Researcher: The target is a DUF5615 domain-containing protein: MQPEWEIWIDVNISPAIAKWIRDETGIQTKSAYTLELYTLPDIEIYRKAKEYGNVILISKDADFPELISKQGAPPKLINIKIGNCNNQTLWELLKPHINKAINLLITDNIDIVEIDSVTR

The starting nanobody is: EVQLLESGGGEVQPGGSLRLSCAASGFTFSRSLMSWYRQAPGKQREWVSTISGDGNTDYAESVKGRFTISRDNAKNTLYLQMSSLRAEDTAVYYCARTGYIIRGGETRVVADVWGQGTLVTVKP

The predicted pose of the binder on its target:
Amino acid sequence: MQPEWEIWIDVNISPAIAKWIRDETGIQTKSAYTLELYTLPDIEIYRKAKEYGNVILISKDADFPELISKQGAPPKLINIKIGNCNNQTLWELLKPHINKAINLLITDNIDIVEIDSVTR
Amino acid sequence: EVQLLESGGGEVQPGGSLRLSCAASGFTFSRSLMSWYRQAPGKQREWVSTISGDGNTDYAESVKGRFTISRDNAKNTLYLQMSSLRAEDTAVYYCARTGYIIRGGETRVVADVWGQGTLVTVKP
């Protein structure tokens, strides 16, 4: 059996989003607060995810794409290009795309996918 | 430091063939979405072809059936095999590291690193 993937949500994203992602995808999803990552710099979060293995990181932070591009997965990354907004607005923008993003990372064997807010 | 270095350009007769290469370093090539672009004189740069880490390919309609993108992950090298070349294929060809962006229900390909380019000239 393949190890199960799990999703880690960066500190700038509410734990409520983690629950909604888990419900939508069926993939174990943990927030930075549950993982106690909220005081760590990005490089340390990267290292912890790399040691864990099958992690997809979801983050708005611009530094993670560079880290992963240079040093490689794990973790894989869903990078969110969405400005500041409340949780409901963020979820409305993520929900229609989250499963496609996960599938691209896993089935196309690539490390990074971006989700952009510009739909209009 | 991320680097992409194209080679293999030159002059060729119409109907001829060329193979372009792109040597990559400084990043995890085998799991990067790689693309070729080209820029003809006086024109905007245009997408030519993309290949995923697992070798799934896509092509611009203008080159479909004539160009083949491939990769050798062990050598960190991207290739473009061009055949049945035409005058309109004359351009500087660029290797690019690209990524997927999901926007408005569509999956798009956007470049974040470029090579310096290699010139392909198809003689009249």

Modeller: All structures and binding outcomes here are computed predictions, not experimental measurements.

Researcher: Numbering each chain sequentially, the first edit is R31L in the binder's CDR1. The arginine forms a salt bridge with target D111, rests against N109, and hydrogen-bonds to the backbones of A73 and D111. What happens?

Modeller: The variant ranks far worse than the start, our reference. No reliable binding pose emerges. Leucine cannot pair with the aspartate's charge, which probably contributes.

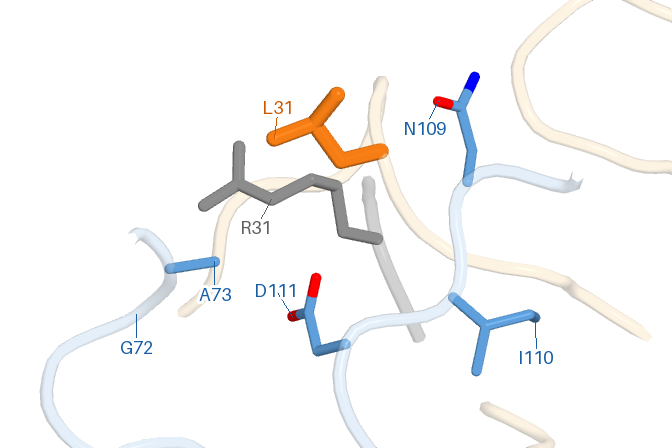
Binder edit R31L is shown near target A73, N109 and D111, with the old side chain gray, the new one orange and target residues blue. Each close-up shows one of several predicted models, with close polar atoms joined by dashes; the text goes by what most predictions agree on, which may be fewer bonds.

Researcher: What about R97S in CDR3, where the arginine only grazes target S69?

Modeller: The modelled interface deteriorates sharply, and the binder's placement becomes uncertain. So faint a contact does not explain the loss; the arginine may help shape the loop.

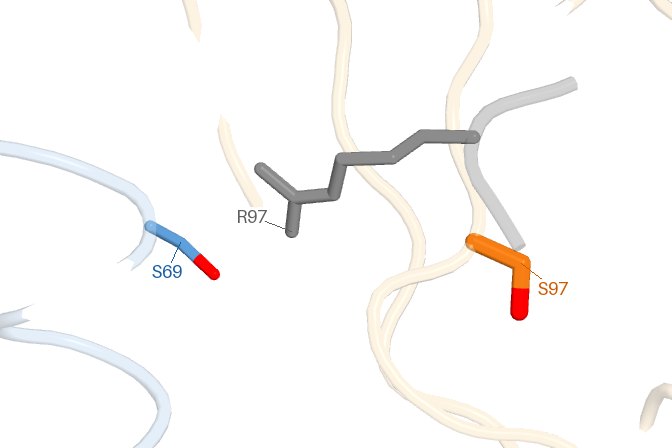
Binder edit R97S is shown beside target S69.

Researcher: R103F replaces a CDR3 arginine that makes a salt bridge with target D116 and lies against V118. How does it fare?

Modeller: It ranks much worse, with no dependable pose. Phenylalanine offers a nonpolar surface but no charge, so the pairing with target D116 likely matters.

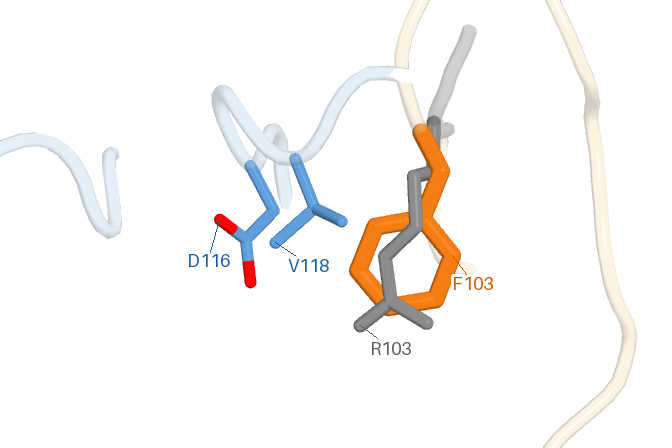
Binder edit R103F is shown with target D116 and V118.

Researcher: And S30L? This CDR1 serine has no lasting contact with the target.

Modeller: This variant ranks far below the reference and cannot be placed with confidence. The contacts offer no explanation, though a bulky, oily side chain might disturb the loop beside binder R31.

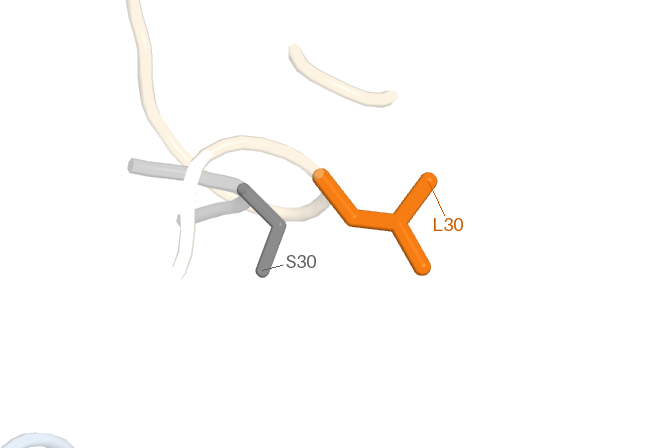
Binder edit S30L is shown with no target residue close enough to draw.

Researcher: T28V is also in CDR1. The threonine shares a backbone hydrogen bond with target S69, and both touches and hydrogen-bonds to G72. What does valine do?

Modeller: The modelled interface improves, and this variant becomes the reference. Valine keeps the backbone bond and settles against target K70 and Q71. Binder R31 gains hydrogen bonds to target N109, and binder G104 a backbone bond to target V118, while binder Y100 loses contact with target L104 and D108. Swapping a hydroxyl for a methyl may let the loop sit more favorably.

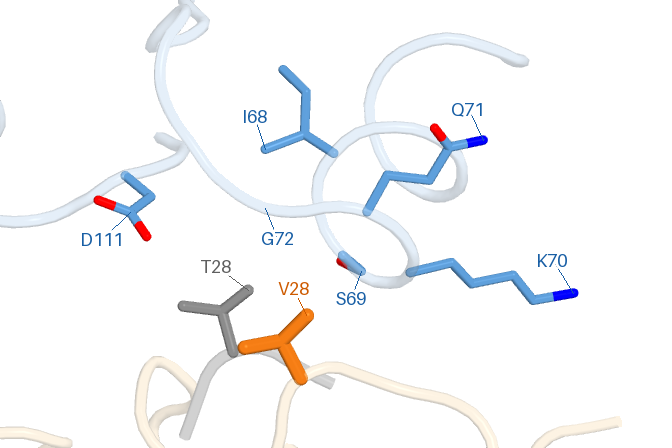
Binder edit T28V is shown with target S69, K70, Q71 and G72.

Researcher: How does R31L behave on this reference, where the arginine hydrogen-bonds to target N109 and pairs with D111?

Modeller: It again ranks far worse, without a trustworthy pose. The arginine's polar contacts appear just as necessary with binder V28 present.

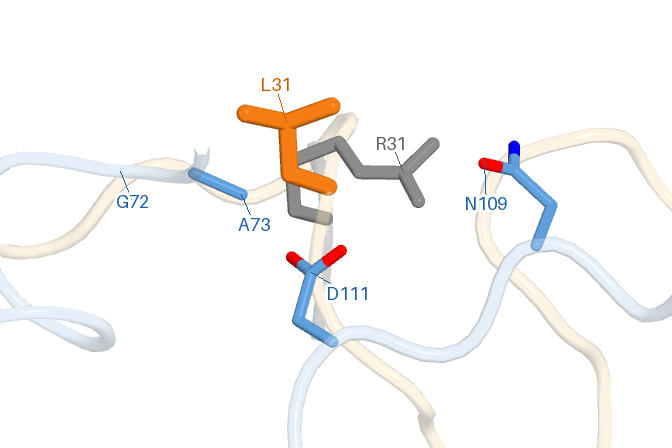
Binder edit R31L is shown near target G72, A73, N109 and D111.

Researcher: S52T changes a CDR2 serine that has no stable target contact in the reference. What is the result?

Modeller: It ranks better and is carried forward. Threonine makes no consistent contact either, and binder V28 stops touching target K70, so the contacts leave the gain unexplained. Perhaps the branched side chain steadies CDR2.

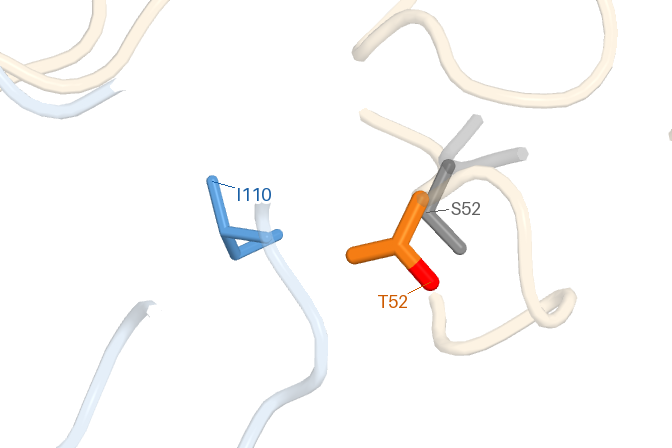
Binder edit S52T is shown beside target I110.

Researcher: What of R31P? Here the arginine bonds to target N109 and D111, while sitting near the like charge of K76.

Modeller: The modelled interface deteriorates badly, leaving no clear binding arrangement. Any relief from repulsion seems outweighed by losing the polar contacts, and proline may also strain the backbone.

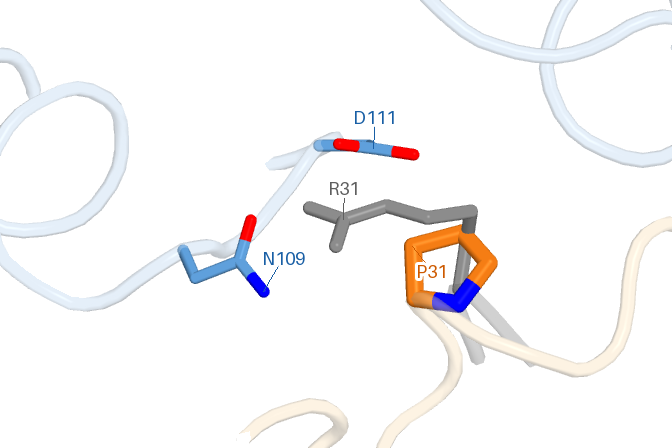
Binder edit R31P is shown with target N109 and D111.

Researcher: I102S alters a CDR3 isoleucine nestled among target H97, K100, A101, V113 and I115, with backbone hydrogen bonds to E114 and D116. How does it rank?

Modeller: Far worse, and the pose is unresolved. Serine is probably too small and polar to fill this largely nonpolar pocket between the target's helix and strand.

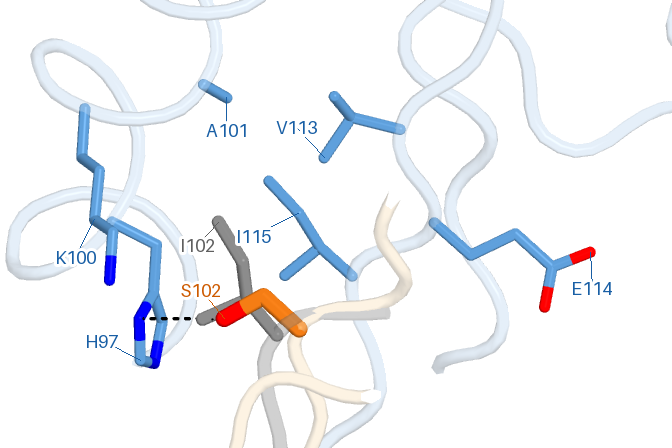
Binder edit I102S is shown among target H97, K100, A101, V113 and I115.

Researcher: In R108Q, the CDR3 arginine being replaced hydrogen-bonds to the backbone of target R120. What follows?

Modeller: The variant ranks better and becomes the reference. Glutamine has no persistent target contact, and binder G104 loses its backbone bond to target V118. No new contact accounts for the gain; possibly holding the target's chain end costs more than it returns.

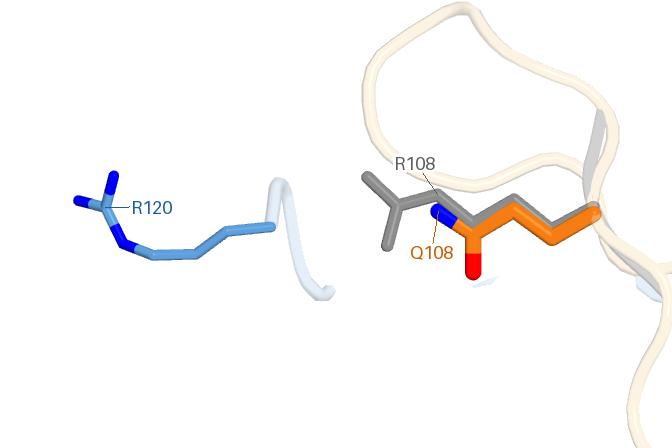
Binder edit R108Q is shown beside target R120.

Researcher: And G99V, at a CDR3 glycine with no regular contact with the target?

Modeller: The modelled interface improves, so the edit joins the reference. Valine lies against target E114. It plausibly adds buried surface, and its branched side chain may favor an extended backbone alongside the target's strand.

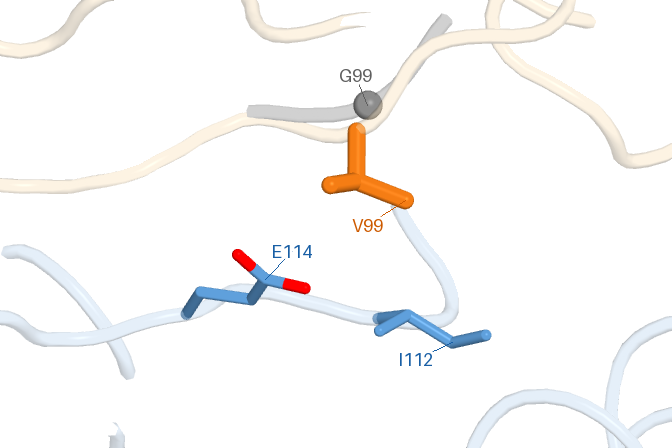
Binder edit G99V is shown with target I112 and E114.

Researcher: What does I102D do? The isoleucine still touches target H97, K100, A101 and V113, and its backbone bonds to E114 and D116.

Modeller: That variant ranks much worse, with no convincing pose. As with serine, lost nonpolar packing is the likely cause, and burying a negative charge could add to the cost.

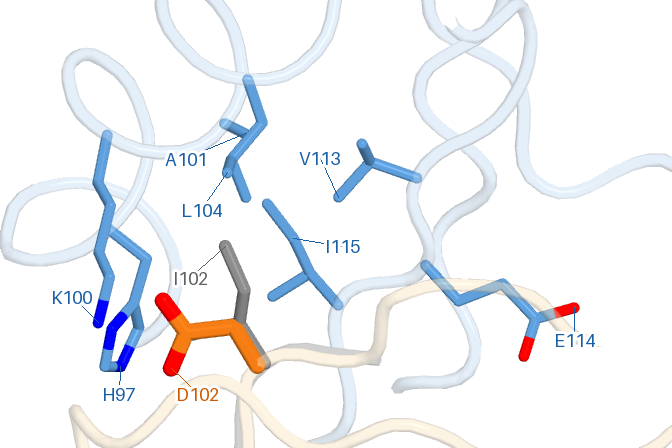
Binder edit I102D is shown among target H97, K100, A101, V113 and E114.

Researcher: Y100G changes a CDR3 tyrosine that leans on target L104 and I110 and shares a backbone hydrogen bond with E114. What is predicted?

Modeller: A large deterioration of the modelled interface, with the binder's position in doubt. Glycine could still form the backbone bond, so the missing ring and a looser loop are the likelier causes.

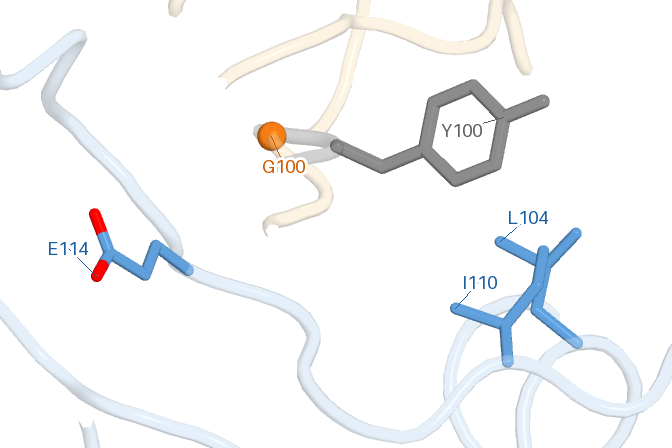
Binder edit Y100G is shown with target L104, I110 and E114.

Researcher: How about E106D, where the CDR3 glutamate just brushes target K100?

Modeller: It ranks about the same, and the reference keeps glutamate. The shorter aspartate retains the charge but has no sustained target contact, suggesting that the light touch contributes little.

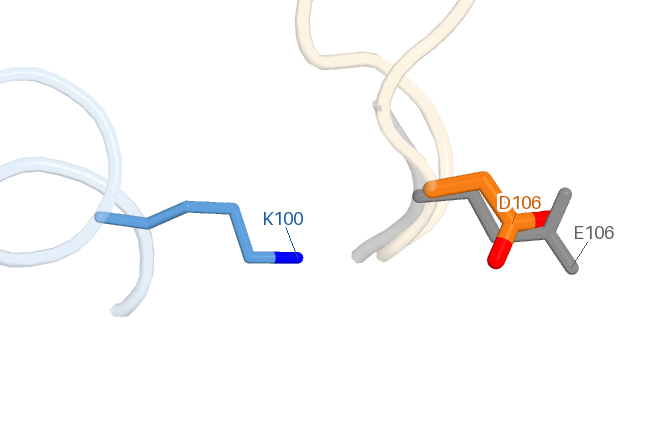
Binder edit E106D is shown beside target K100.

Researcher: R31K puts lysine in place of the arginine that hydrogen-bonds to target N109 and pairs with D111, near K76. How does that compare?

Modeller: It ranks far worse. Lysine touches target N109 and D111 but makes neither the hydrogen bonds nor the salt bridge. Elsewhere, binder D54 gains packing against target N109 and binder R97 a hydrogen bond to target S69, while binder T52 loses a contact it has in the reference with target I110. Charge alone seems insufficient: arginine's flat guanidinium group can bond to several partners at once.

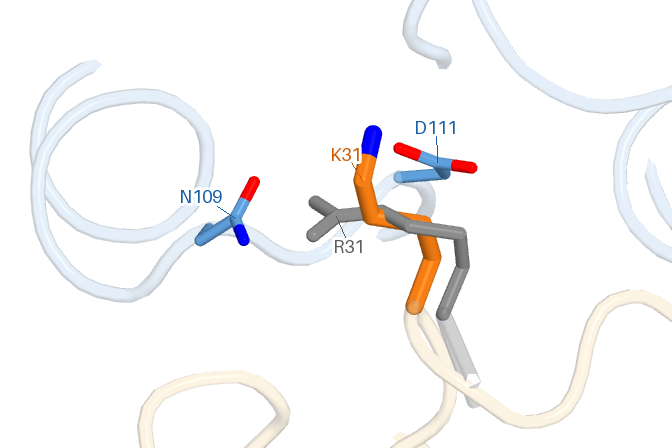
Binder edit R31K is shown with target N109 and D111.

Researcher: Which design ranks best overall?

Modeller: The one carrying T28V, S52T, G99V and R108Q. It ranks far better than the start, and its interface is predicted with confidence. Its sequence is: EVQLLESGGGEVQPGGSLRLSCAASGFVFSRSLMSWYRQAPGKQREWVSTITGDGNTDYAESVKGRFTISRDNAKNTLYLQMSSLRAEDTAVYYCARTVYIIRGGETQVVADVWGQGTLVTVKP

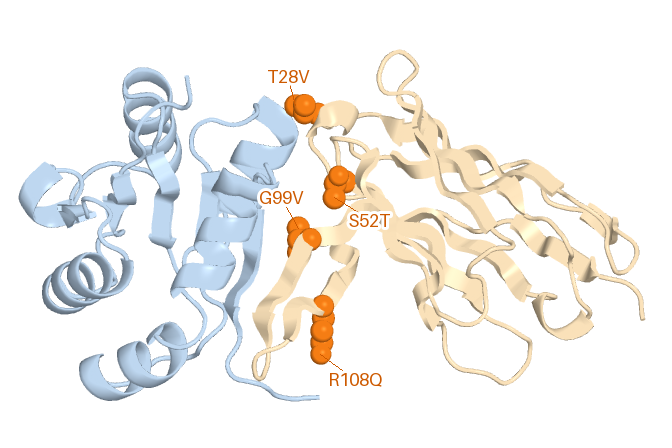
The whole final complex is shown with the target pale blue, the binder pale orange and side chains that differ from the start as orange spheres.

Researcher: What does this target want from a binder?

Modeller: The predictions favor a CDR3 whose backbone pairs with the target's strand at E114 and D116, supported by nonpolar side chains. Binder I102 fills the pocket by target A101 and V113, binder Y100 covers target L104 and I110, and binder V99 meets target E114.

They also favor arginines facing acidic residues: binder R31, R103 and, in the final model, R97 pair with target D111, D116 and E66, respectively. Small branched side chains suit binder positions 28 and 52, valine and threonine in turn, and glutamine is preferred to arginine at 108.

The models argue against replacing those paired arginines, even with lysine at binder position 31. They likewise disfavor leucine at 30, removing the ring at 100, and a small polar or acidic residue at 102.